The target is coatomer subunit zeta from Arabidopsis, a component of the COPI vesicle coat. Its site combines a strand running from L50 to H55, flanked by loop residues E49 and K56, with helical surfaces that include F33, L37 and N41 in one stretch and E80, L81, E85 and Y88 in another.

Target sequence: MILAVLFANSVGNVLIERFNGVPAEERLHWRSFLVKLGADNLKGVKNEELLVACHKSVYIVYTMLGDVSIFLVGKDEYDELALAETIYIITAAVKDVCGKPPTERVFLDKYGRICLCLDEIVWNGLLENTDKDRIKRLIRLKPPSEV

Starting binder, a 69-residue minibinder: MSESELLAALVRYARAIGLHPSGSDLTIMRSGDYVYLKFPDPGVYDYDDDDDDYVYIYNLVRVRLRDLQ

A model of the two together, with the target as the first chain:
Amino acid sequence: MILAVLFANSVGNVLIERFNGVPAEERLHWRSFLVKLGADNLKGVKNEELLVACHKSVYIVYTMLGDVSIFLVGKDEYDELALAETIYIITAAVKDVCGKPPTERVFLDKYGRICLCLDEIVWNGLLENTDKDRIKRLIRLKPPSEV
Amino acid sequence: MSESELLAALVRYARAIGLHPSGSDLTIMRSGDYVYLKFPDPGVYDYDDDDDDYVYIYNLVRVRLRDLQ
């Protein structure tokens, strides 16, 4: 399951957060941890590079998206590959809404649209694991190069 | 392409973009048209809480399989 999605600016202020299955008393700790993780490790990250952190059977995939950092936290069926594929879907949608990798200003200007896209993507990932498996099966039914 | 040839190509790609894959903990993963290389980051290990648990940090890069040829 996806436990969290978090967007932060370059100074570590949270722009968007979503938690699923995380007790309210733990959310501040997660927020602080993710912000510190990004501050320590995202300097110089470029060109669709992802970072992965593994802690207590929880995977965190995170990267820069223009001036904004994004973090995706998952467990169980959401390993580092599943999270990586999901974060690329999210970053592609945000770039499409903004027309480019966003500055913080453009991100905030498009905030409502970004939240709608995020909630559509994340709800499918958090609530309907069967739909993800169905999408993978549909892609496999049309292999482009094996015929 | 053999697994060893694929690994060598992925390591060259990672180095070309400024990363330094080294050591024995290199993992190749495939999904669709993409190939992923996971390798340790020599960056920060951080304890999450009072349990003194380790956090392990990796780089993950992807490239289209055809672009490695």

All structures and binding outcomes here are computed, not measured. In the starting model, binder Y56, Y58 and L60 pair through their backbones with target C54, V52 and L50, and binder K38 forms a salt bridge with target E80. Each candidate alters the binder and is compared with the parent sequence, the best design up to that point.

The first candidate, D41P, replaces a loop aspartate that grazes target N41 and L51. The prediction is no change in binding. Proline makes no steady target contact, though binder N59 gains a hydrogen bond to target E49. The aspartate appears to contribute little, and the change is not kept.

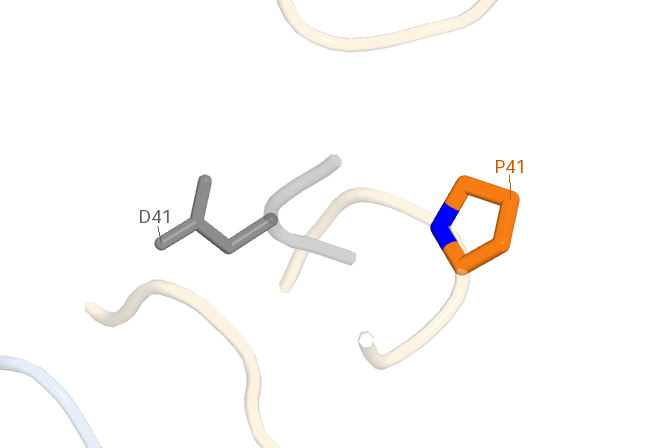
D41P, with no target residue close enough to draw; close-ups show the old side chain in gray, the new in orange and target residues in blue. In every panel, a dashed line is a polar contact in that particular model; the text follows the consensus of the predictions, so the two can differ.

Y54N replaces a loop tyrosine in marginal contact with target C54 and H55. We would expect binding on par with the parent sequence. Asparagine keeps the same faint contacts, suggesting that the ring is dispensable. The starting binder remains the parent.

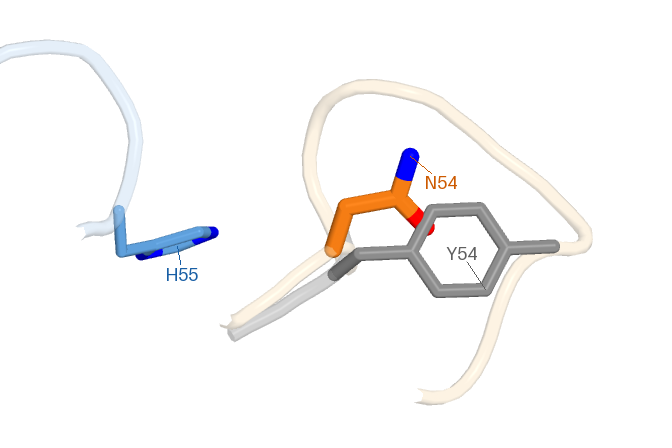
Y54N beside target H55.

In I17V+D48N+Y54W, all the original contacts are light: binder I17 with target E49, D48 with target H55 and K56, and Y54 with target C54 and H55. The computed result is a loss of binding strength. The model cannot place this candidate reliably, and it is discarded. Tryptophan may be too bulky here, but no change is isolated.

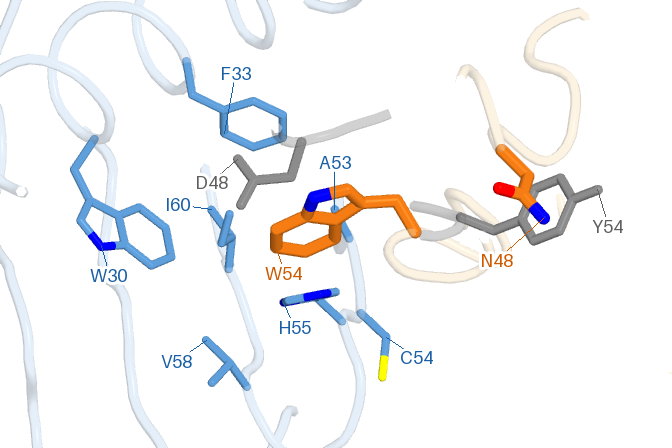
Y54W and D48N among target residues including W30, F33, C54 and H55.

I57F enlarges a loop residue lying loosely against target L37, N41, V52, A53 and Y62. It is predicted to be neutral for binding. The ring settles against target L37 and A53, while binder M29 and V55 lose their packing with target E80 and F33. Gains and losses may cancel, and isoleucine stays.

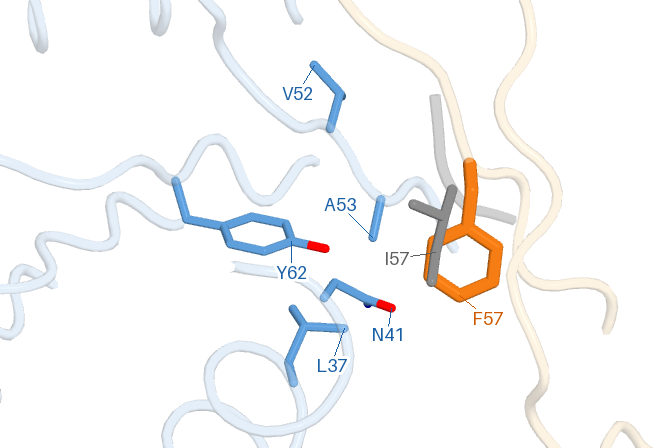
I57F with target L37, N41, V52, A53 and Y62.

N59Y alters a residue in the binder's third strand that only brushes target L50 and L51. Predicted affinity is greatly improved. The tyrosine lies against target L51, and binder I17 gains contact with target N47, although binder M29 and V55 lose packing. An aromatic ring probably covers the greasy leucine beside the paired strands much better than a small amide can. This candidate becomes the parent sequence.

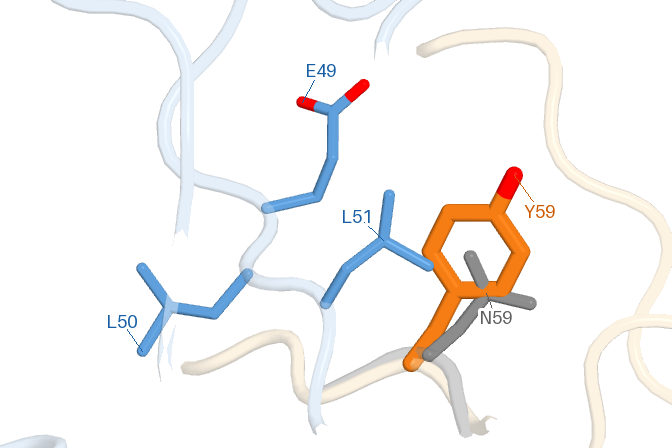
N59Y next to target E49, L50 and L51.

D50V changes a loop aspartate with no steady target contact. The model says it leaves the strength of the interface intact. Valine only just reaches target H29, probably burying too little surface to matter, and is not adopted.

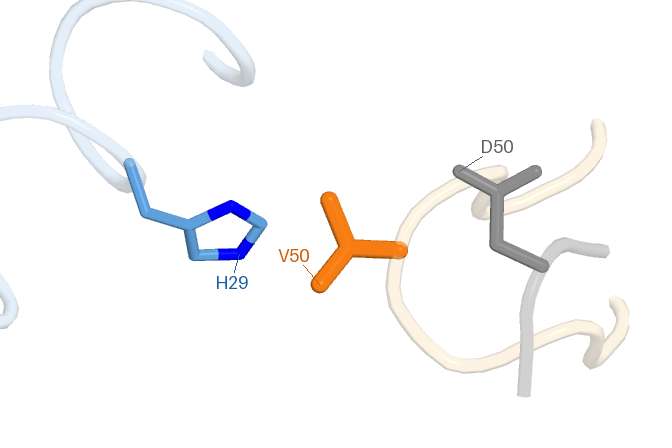
D50V near target H29.

I17L alters a helix residue that now rests against target N47 and E49. No change in binding is predicted. Leucine shifts to target E48, and binder L60 loses its packing with target L50. This polar loop seems indifferent between the two isomers, and the parent is unchanged.

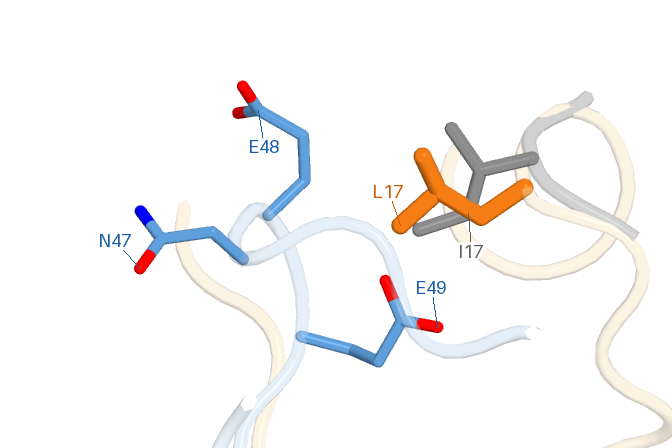
I17L with target N47, E48 and E49.

D51S removes an aspartate that forms a salt bridge with target K56 in the starting model but has no steady partner in the current parent. We would expect weaker binding. Serine gains a hydrogen bond to target H55, so the contacts do not explain the loss. A negative charge near target lysines may help at longer range, and aspartate is retained.

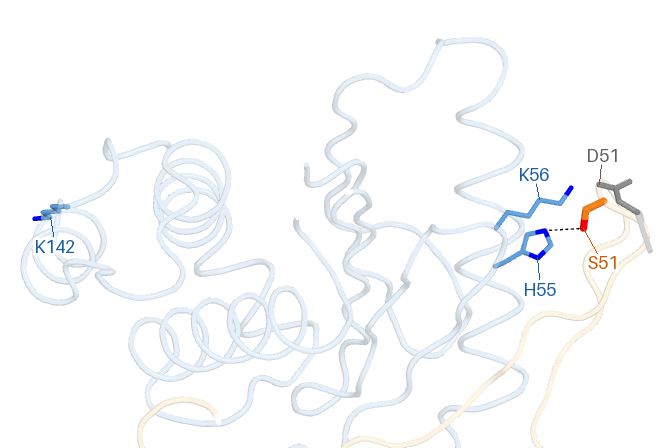
D51S near target H55, K56 and K142.

Y47E+D48V+R62V alters two separate regions. Binder Y47 lies against target F33 and L37 and hydrogen-bonds to target D40, binder D48 grazes target F33, and binder R62 rests on target Y88. The computed result is a large loss, with no dependable bound structure, and the candidate is dropped. Glutamate would put charge against a hydrophobic patch and near an aspartate, while valine at 62 would lack arginine's reach. Their separate effects are unknown.

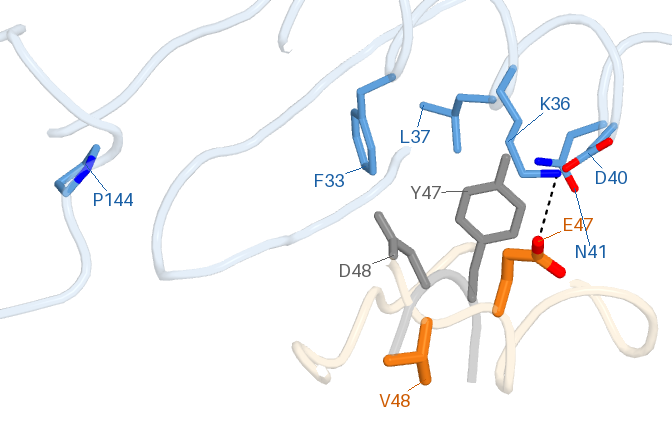
Y47E and D48V with target residues including F33, K36, L37 and D40.

Y58E replaces a strand tyrosine that pairs with the backbone of target V52, lies against V52 and E80, and hydrogen-bonds to E80. It is predicted to be severely detrimental to binding. No reliable pose emerges. Glutamate could still pair through its backbone, so the likely causes are lost ring packing and repulsion from target E80. Tyrosine stays.

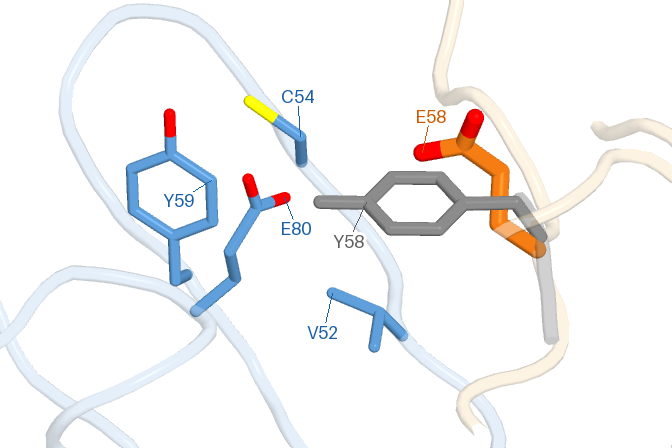
Y58E, laid onto the parent's pose, with target V52, C54, Y59 and E80.

Y36M replaces a tyrosine in the binder's second strand that sits against target L81. Predicted affinity is greatly diminished, and the binding mode becomes uncertain. Hydrophobicity alone appears insufficient: a flat, rigid ring may be needed to fit the target helix or to support the binder's own sheet. The change is rejected.

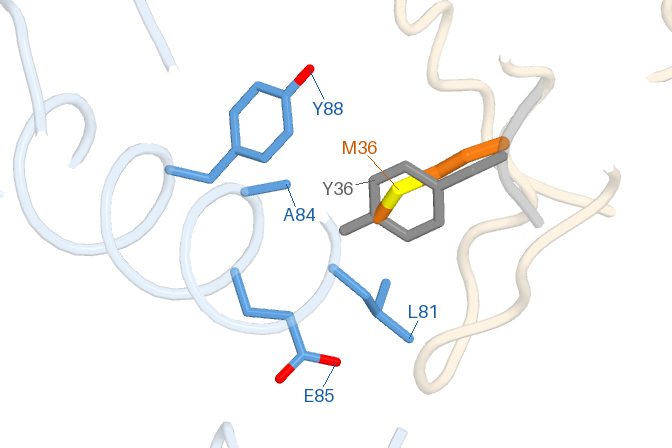
Y36M facing target L81, A84, E85 and Y88.

V55F enlarges a loop residue in contact with target H55. The model says binding stays about level. Phenylalanine also reaches target F33 and A53, and binder M29 regains target E80, but binder D53 loses its packing with target K56. The extra hydrophobic contact brings no evident net benefit, so valine remains.

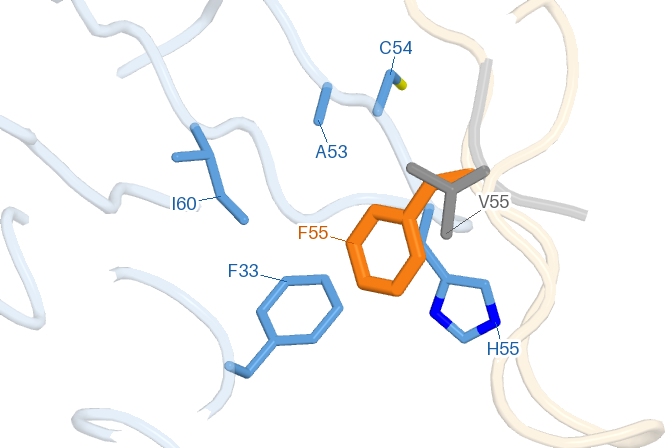
V55F with target F33, A53, C54, H55 and I60.

In I17L+D41M+Y56M, the original binder I17 touches target N47 and E49, D41 grazes target N41 and L51, and Y56 pairs with the backbone of target C54. The prediction is a better binder. M41 now lies against target L51 and binder M29 regains target E80, whereas L17 and M56 make only faint contacts and binder Y58 loses its hydrogen bond to target E80. Further burial of L51 is a plausible reason, especially as I17L alone is neutral, but the credit cannot be assigned to one change. All three enter the parent sequence.

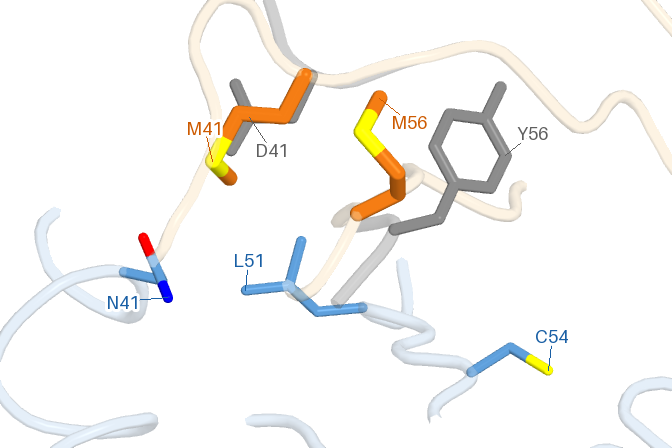
Y56M and D41M with target N41, L51 and C54.

I57Q puts an amide in place of the isoleucine loosely surrounded by target L37, N41, V52, A53 and Y62. We would expect weaker binding than the parent's. Glutamine hydrogen-bonds to target N41 and Y62, but these bonds may not repay the cost of stripping water from it in a largely nonpolar spot. That reading fits the earlier tolerance of phenylalanine, and isoleucine is kept.

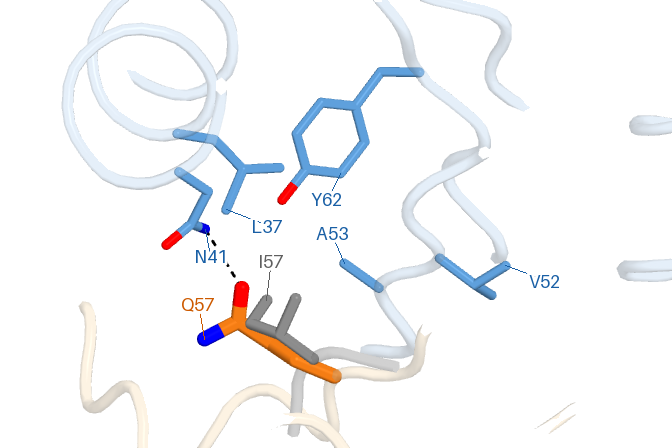
I57Q with target L37, N41, V52, A53 and Y62.

D46P replaces a loop aspartate that has no steady target contact. The computed result is a gain in binding. Proline itself only skims target F33, but neighboring binder Y45 now lies against target F33 and L37 and hydrogen-bonds to the backbone of target K36. Proline restricts backbone motion and may hold the loop so that this tyrosine meets the helix. The change is carried forward.

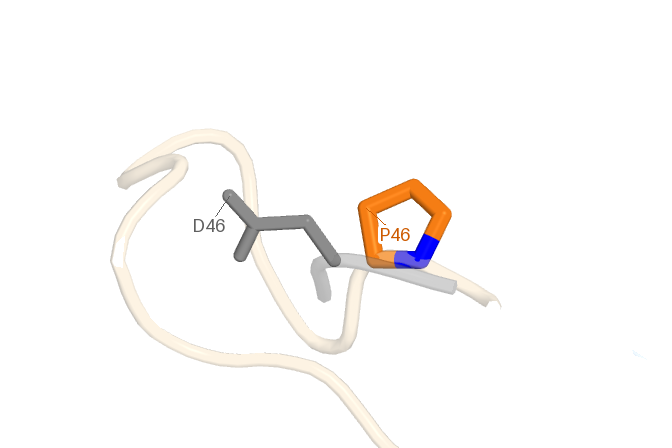
D46P, with no target residue close enough to draw.

M41L alters the methionine now resting against target N41 and L51. It is predicted to be detrimental to binding. Leucine retains only a light touch on target N41, and binder I57 also loses its packing with target L51. The longer, unbranched methionine seems to reach a surface that leucine, like aspartate and proline earlier, fails to cover. Methionine stays.

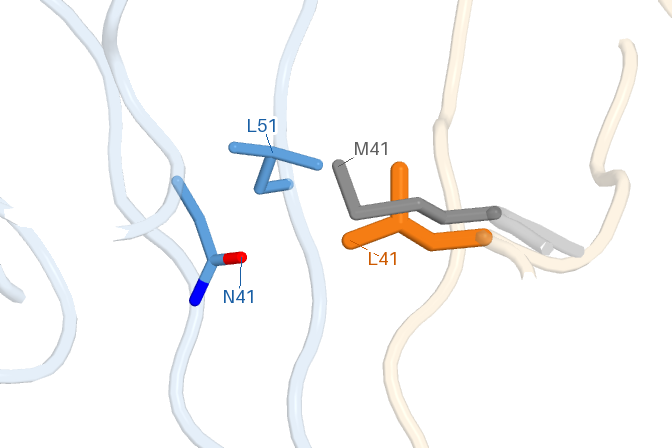
M41L beside target N41 and L51.

In S31Y+K38R+D53Y, the original binder S31 touches target L81 and hydrogen-bonds to target E85, K38 forms a salt bridge with target E80, and D53 lies against and hydrogen-bonds to target H55. Predicted affinity is diminished. Arginine preserves the salt bridge, but Y31 merely rests against target E85, Y53 scarcely reaches target H55, and binder Y45 loses its bond to target K36. The lost hydrogen bonds may outweigh a new salt bridge from binder R62 to target E85, though the changes are not separated. The candidate is not kept.

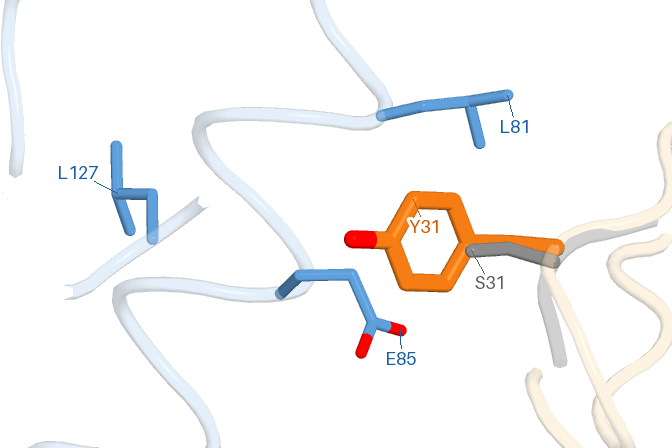
S31Y with target L81, E85 and L127.

The best design overall carries I17L+D41M+D46P+Y56M+N59Y. It has a confidently modeled interface and is predicted to bind far better than the starting binder.

Final binder: MSESELLAALVRYARALGLHPSGSDLTIMRSGDYVYLKFPMPGVYPYDDDDDDYVMIYYLVRVRLRDLQ

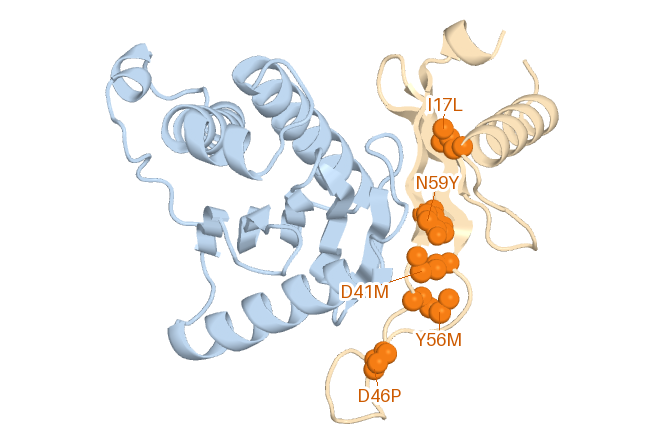
The final complex, with the target in pale blue, the binder in pale orange and side chains that differ from the start as orange spheres.

The predictions favor a binder that pairs its backbone with target L50 and V52, through positions 60 and 58, and covers neighboring target L51 with nonpolar side chains. In the binder, that means tyrosine at 59, a long, flexible methionine at 41 and a hydrophobic residue at 57. Tyrosines at binder 36, against target L81, and at 58 appear especially important. The helix bearing target F33 and L37 is met by binder tyrosines 45 and 47, apparently helped by proline at 46.

Around this core, the favored design keeps a positive charge at binder 38 for target E80, arginine at 62 against target Y88, and small hydrogen-bonding residues at 31 and 53 for target E85 and H55, although these are probed only in combination. The predictions argue against glutamate at binder 58, methionine at 36, glutamine at 57, leucine at 41 and serine in place of aspartate at 51. Neither added bulk nor a new hydrogen bond is enough by itself to raise predicted affinity.